The surface this nanobody covers on RNA polymerase subunit sigma-24 from Chlorobiaceae is mostly helical, with aromatic and aliphatic side chains lying among charged ones. Structures and binding effects alike are computed here, not measured.

Target sequence: MMRISKTPFDILDDIYSLAYWMTGSARASEELVRDTYRKTEAQSEETELLKRFRNIYVDRYGQHAELTLLEQENGKSSAELHEMKNRAADVKLAVLLAAITGMKHRQISDILGKPVETVRTWLFWGRKALVLDGPLKASA

Starting nanobody: QLQLVESGGGLVQAGGSLRLSCTASGSGQAMGWFRQGPGKEREFVAVIIVDAGVTYYVDSVKGRFTISRDNAKNTLYLQMNSLKSEDTAVYYCAAGEIRSGGKRYWGKGTRVTVSS

Computed backbone of the complex, before any changes:
Amino acid sequence: MMRISKTPFDILDDIYSLAYWMTGSARASEELVRDTYRKTEAQSEETELLKRFRNIYVDRYGQHAELTLLEQENGKSSAELHEMKNRAADVKLAVLLAAITGMKHRQISDILGKPVETVRTWLFWGRKALVLDGPLKASA
Amino acid sequence: QLQLVESGGGLVQAGGSLRLSCTASGSGQAMGWFRQGPGKEREFVAVIIVDAGVTYYVDSVKGRFTISRDNAKNTLYLQMNSLKSEDTAVYYCAAGEIRSGGKRYWGKGTRVTVSS
Repeated sequence: MMRISKTPFDILDDIYSLAYWMTGSARASEELVRDTYRKTEAQSEETELLKRFRNIYVDRYGQHAELTLLEQENGKSSAELHEMKNRAADVKLAVLLAAITGMKHRQISDILGKPVETVRTWLFWGRKALVLDGPLKASA
Repeated sequence: QLQLVESGGGLVQAGGSLRLSCTASGSGQAMGWFRQGPGKEREFVAVIIVDAGVTYYVDSVKGRFTISRDNAKNTLYLQMNSLKSEDTAVYYCAAGEIRSGGKRYWGKGTRVTVSS
């Protein structure tokens, strides 16, 4: 079903889903969502909420974010793999923004503060990593 | 599972005020109000994000309507001031149980009629 417009309830559903997929914890998700809304001016637009969400997530959990890459990526340089692992939170978030909210590359670029070409590259590799990492875990 | 019962609807003169109540059997992560005018689709009115205490309103009611919640009574309120004829609708209480995949619960509605 194509969504024509989002209500604040729909936006909240999406942000909670992002939090849950990023953290794997209902408690962490509730705290992250609460703080996203609390640090946001009343009635912020969806994009502003997502920028806040990303900043809070990276500040709290960025060092614990992981991106599993197949060993077949050993044809890539160690430096390239290291860079993607160092950016794992944003790569994972880019994939989840596309999958959960349906956002386009330019919107994701705006939220992450990264060039569109970087987002395109991250979506290509990140989707492969997350799909090939067995079931993409939904901590529902 | 979550049961919502609205009350407080009625006939009111334009420019008047009305307070809607919604008694809930529990709490969702978001609680709010929608309305459906004659021959129109149901539209969002207001929501409170329970954990954060943050409220959102549709533009047409900002400054006139206030959503609030009494945690002790599990009761959601909508204070409606400066009512206009276009506010005539059936008002529905809604609650979102987001951890259950965004399941949404609805009350049966309460009628509000604003006369000129």

Numbering runs sequentially along each chain, not by an antibody scheme. At the start, binder Ala30, Phe34, Phe44, Val47 and Arg104 gather around target Phe9, while binder Ile49, Val54 and Tyr56 meet target Tyr37. Each mutant makes one replacement in the working design, the best binder so far, and is compared with it.

Does p.Asp51Lys weaken predicted binding? Yes, it does. Binder Asp51 rests against target Arg34, makes a backbone hydrogen bond with Arg38 and lies near the like-charged Glu30. Lysine could in principle relieve that repulsion, but the mutant has no reliable pose, so its contacts cannot explain the loss.

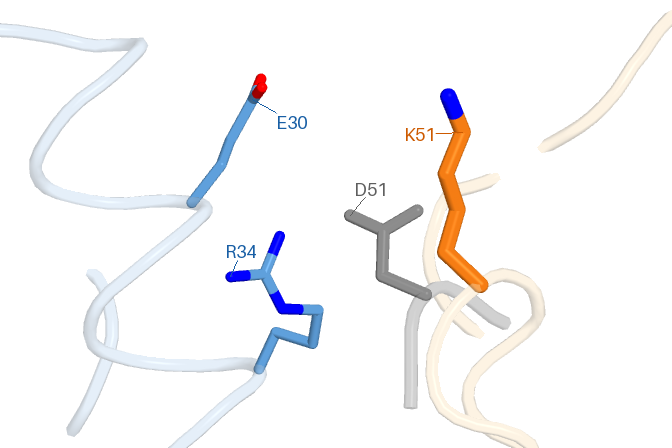
The p.Asp51Lys mutant is laid onto the earlier pose, with the old side chain gray, the new one orange, and target Glu30 and Arg34 blue. Here and below, any dashes link polar atoms that lie close in one sampled model; the description keeps to bonds found in a majority of the models.

Does p.Tyr56Trp help or hurt? It hurts predicted binding badly. Binder Tyr56 nestles among target Pro8, Tyr37 and Gln43. With tryptophan the binder cannot be placed with confidence; the larger ring system may not fit this space.

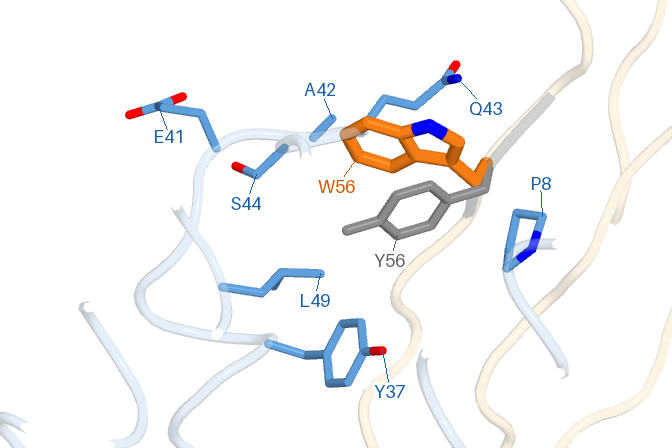
The p.Tyr56Trp mutant is overlaid on the earlier pose near target Pro8, Tyr37 and Gln43.

Quick sanity check on p.Asp51Ser: gain, loss, or wash? A predicted loss. Serine removes the charge near target Glu30 but offers less side chain to lay against Arg34. The pose is uncertain, though removing the charge is apparently not enough.

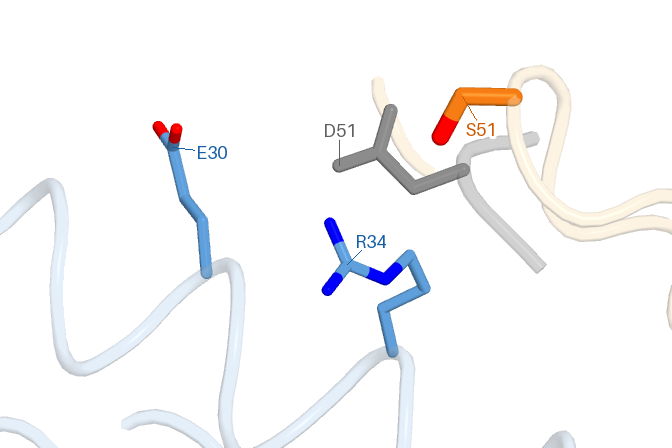
The p.Asp51Ser mutant is overlaid on the earlier pose beside target Glu30 and Arg34.

Does p.Tyr56His improve complementarity with the target? No, modelled binding worsens greatly, and no dependable pose emerges. Histidine is aromatic but smaller and more polar, and probably cannot reproduce tyrosine's fit against target Pro8 and Tyr37.

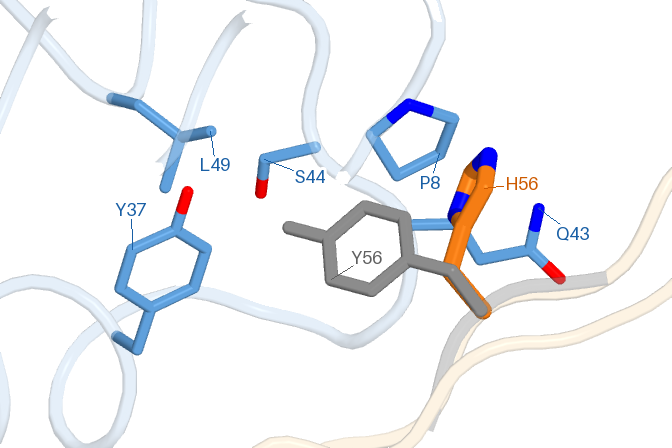
The p.Tyr56His mutant is set on the earlier pose among target Pro8, Tyr37 and Gln43.

Is the p.Ile49Val mutant a stronger or weaker binder than the working design? Weaker, by prediction. Binder Ile49 spans target Leu12 and Tyr37, whereas valine, one carbon smaller, reaches only Leu12. The binder also shifts, and its Arg99 loses a salt bridge to target Glu30. Spanning both residues may help hold the nanobody in position.

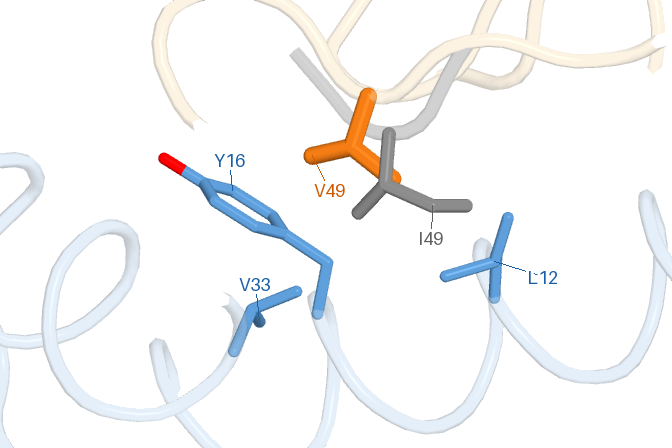
For p.Ile49Val, the old binder is laid onto the new pose near target Leu12, Tyr16 and Val33.

Does the p.Ala30Lys mutant lose affinity for the target? No, predicted affinity is about the same. Lysine keeps alanine's contact with target Phe9, adding a hydrogen bond to that residue's backbone and a salt bridge to target Asp13. However, the binder moves, giving up its contacts from Tyr56 and Tyr57 to target Gln43 and its salt bridge to target Glu30. Gains and losses seem to cancel, and Ala30 stays.

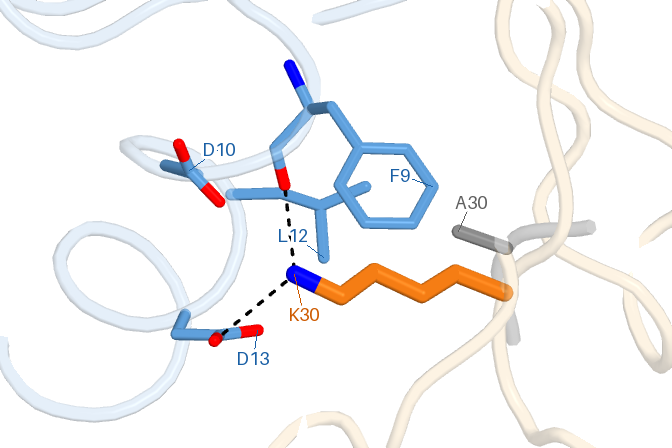
The p.Ala30Lys replacement appears with target Phe9, Asp10, Leu12 and Asp13.

Does p.Ile98Leu weaken binding? No, it strengthens it in the prediction, and Leu98 enters the working design. Isoleucine touches target Leu12, Asp13 and Tyr16; leucine keeps Leu12 and Tyr16. Branching farther from the backbone may suit those hydrophobic neighbours, although no added contact accounts for the gain.

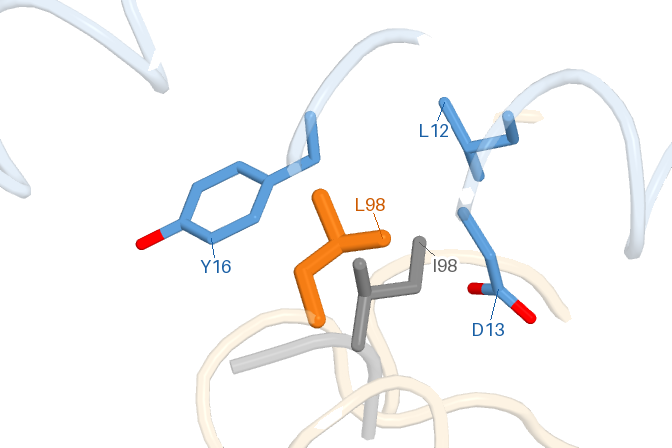
The p.Ile98Leu replacement is shown beside target Leu12, Asp13 and Tyr16.

Does p.Arg99Tyr help or hurt? It hurts, with a large drop in computed binding. Binder Arg99 forms a salt bridge with target Glu30, which neutral tyrosine cannot do. That is a plausible cause, but the mutant's placement is too uncertain to confirm it.

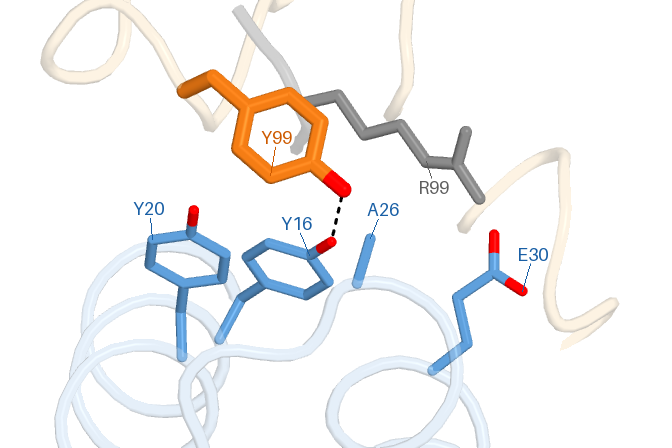
The p.Arg99Tyr replacement is drawn with target Tyr16, Tyr20, Ala26 and Glu30.

A quick check on p.Tyr56Asn: gain, loss, or wash? A loss in modelled binding. Of tyrosine's target partners, Pro8, Tyr37 and Gln43, the short amide retains only Pro8. The binder resettles, and its Ile49 also parts from target Tyr37. Tyrosine's particular size and shape seem to matter, since neither other rings nor a small polar group match it.

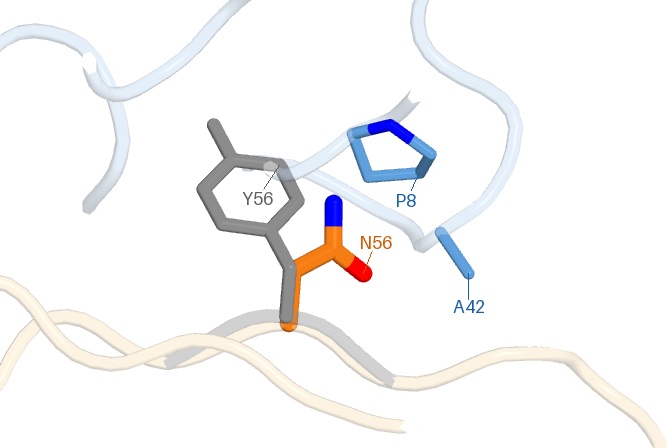
For p.Tyr56Asn, the old binder is superimposed on the new pose near target Pro8 and Ala42.

Does p.Gly32Val improve the fit at the interface? No, predicted binding becomes far worse. Binder Gly32 only grazes target Phe9, and the valine mutant has no trustworthy pose. A branched side chain may crowd the space around that ring or disturb the nanobody's own packing.

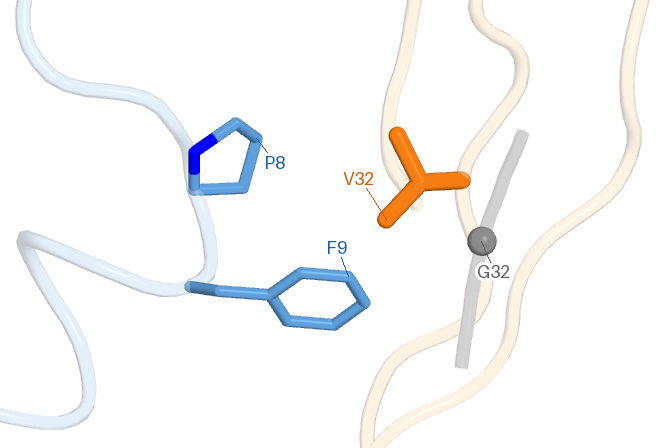
The p.Gly32Val replacement appears next to target Pro8 and Phe9.

Is the p.Arg99Leu mutant a stronger or weaker binder than the working design? Much weaker, as modelled. The salt bridge to target Glu30 disappears, and in a shifted pose leucine meets target Ser17, Trp21 and Ile100, while binder Ile49 leaves target Tyr37. Together with the tyrosine result, this suggests that hydrophobic surface cannot stand in for arginine's charge and reach.

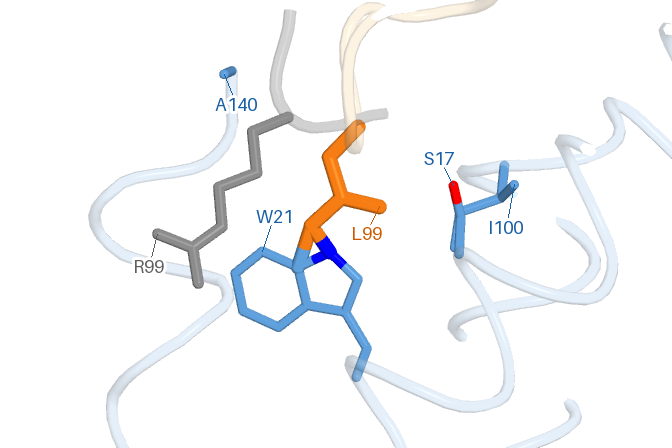
For p.Arg99Leu, the old binder is laid onto the new pose with target Ser17, Trp21 and Ile100.

Does the p.Arg104Tyr mutant lose affinity for the target? Yes, predicted affinity falls. Binder Arg104 lies against target Phe9 and pairs with both Asp10 and Asp13. Tyrosine still touches Phe9 and hydrogen-bonds to its backbone, but this apparently does not repay the lost salt bridges. Binder Ile49 also loses touch with target Leu12.

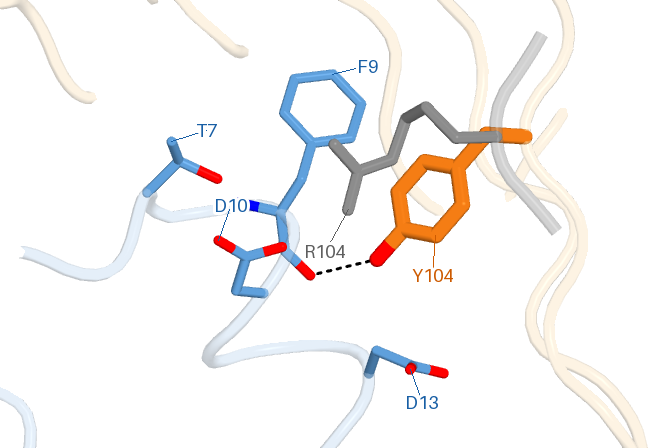
The p.Arg104Tyr replacement is shown among target Thr7, Phe9, Asp10 and Asp13.

Does p.Ile49Leu weaken computed binding? Yes, it does. Leucine keeps target Leu12 but trades Tyr37 for Tyr16 and Val33. As the pose changes, binder Tyr56 loses target Tyr37 too. Both valine and leucine give up that tyrosine, suggesting that isoleucine's shape matters beyond its hydrophobicity.

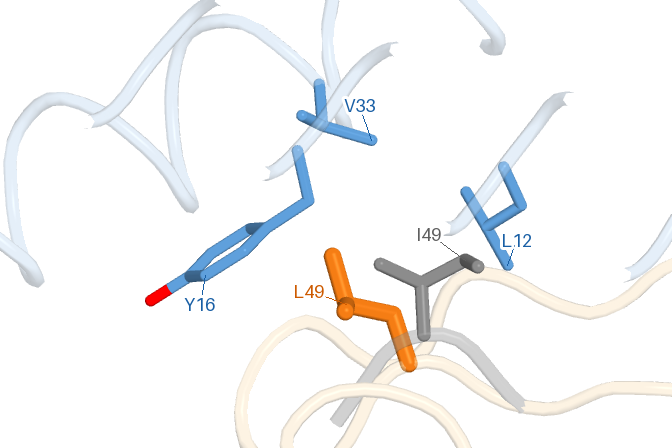
For p.Ile49Leu, the old binder is overlaid on the new pose beside target Leu12, Tyr16 and Val33.

Does p.Asp51Ile help or hurt? It helps predicted binding, and Ile51 is carried forward alongside Leu98. Aspartate leans on target Arg34, whereas isoleucine settles against target Val33. Binder Val54 gains contact with target Tyr37, and binder Arg99 with target Ala26. Given the losses with lysine and serine, the likely benefit is a nonpolar partner for Val33, more than the removal of a negative charge.

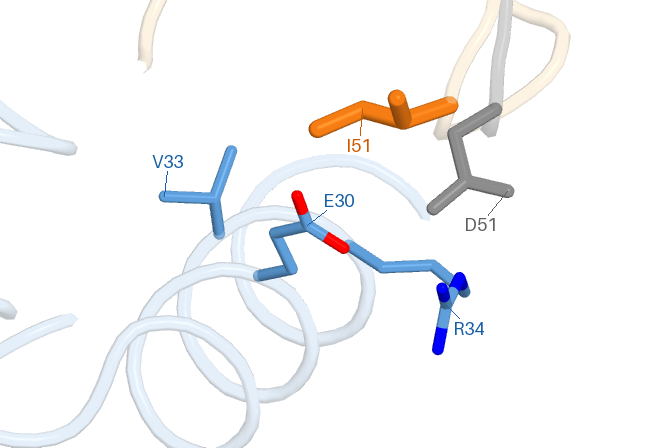
The p.Asp51Ile replacement is drawn beside target Glu30, Val33 and Arg34.

Quick sanity check on p.Gly96Ile: gain, loss, or wash? A predicted gain, so Ile96 joins the working design. Glycine scarcely reaches target Phe9, while isoleucine presses against both Phe9 and Asp13, probably filling unused space. Elsewhere, binder Gln29 gains a hydrogen bond to target Glu30, and binder Thr55 a backbone hydrogen bond to target Gln43, which may also contribute.

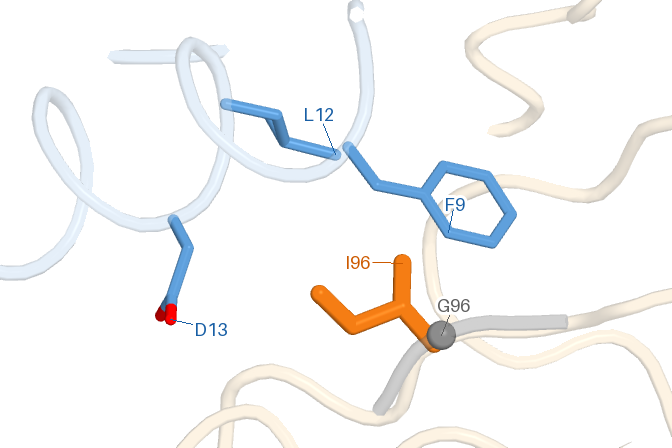
The p.Gly96Ile replacement appears with target Phe9, Leu12 and Asp13.

The best design in the series combines p.Asp51Ile, p.Gly96Ile and p.Ile98Leu. It is predicted to bind far better than the starting nanobody, with a confidently modelled interface.

Final sequence: QLQLVESGGGLVQAGGSLRLSCTASGSGQAMGWFRQGPGKEREFVAVIIVIAGVTYYVDSVKGRFTISRDNAKNTLYLQMNSLKSEDTAVYYCAAIELRSGGKRYWGKGTRVTVSS

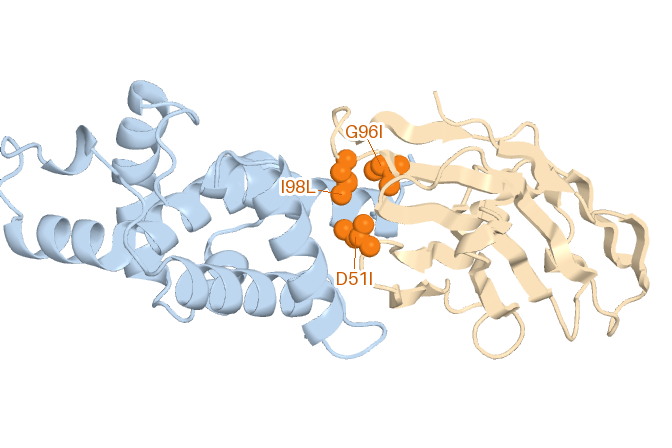
The whole final complex shows the target in pale blue and the binder in pale orange, with the replaced side chains Ile51, Ile96 and Leu98 as orange spheres.

Against this target, the predictions favor a closely fitted hydrophobic core supported by salt bridges. Target Phe9 is surrounded by binder residues including Ala30, Phe34, Val47, Ala94 and Ile96. Aliphatic side chains extend that core, with binder Leu98 on target Leu12 and Tyr16, and binder Ile51 on target Val33. Around target Tyr37, exact shape appears to count: isoleucine is preferred at binder position 49 and tyrosine at 56, whose neighbours make backbone hydrogen bonds with target Gln43. The acidic patches favor long, positive side chains, binder Arg99 for target Glu30 and binder Arg104 for target Asp10 and Asp13.

The predictions disfavor exchanging those arginines for neutral residues, reshaping binder positions 49 and 56, or placing lysine or serine at 51. Added bulk near target Phe9 depends on position, with isoleucine welcome at binder 96 but valine costly at 32. A new salt bridge, such as the one from binder Lys30, may bring no net benefit when the binder shifts and gives up contacts elsewhere.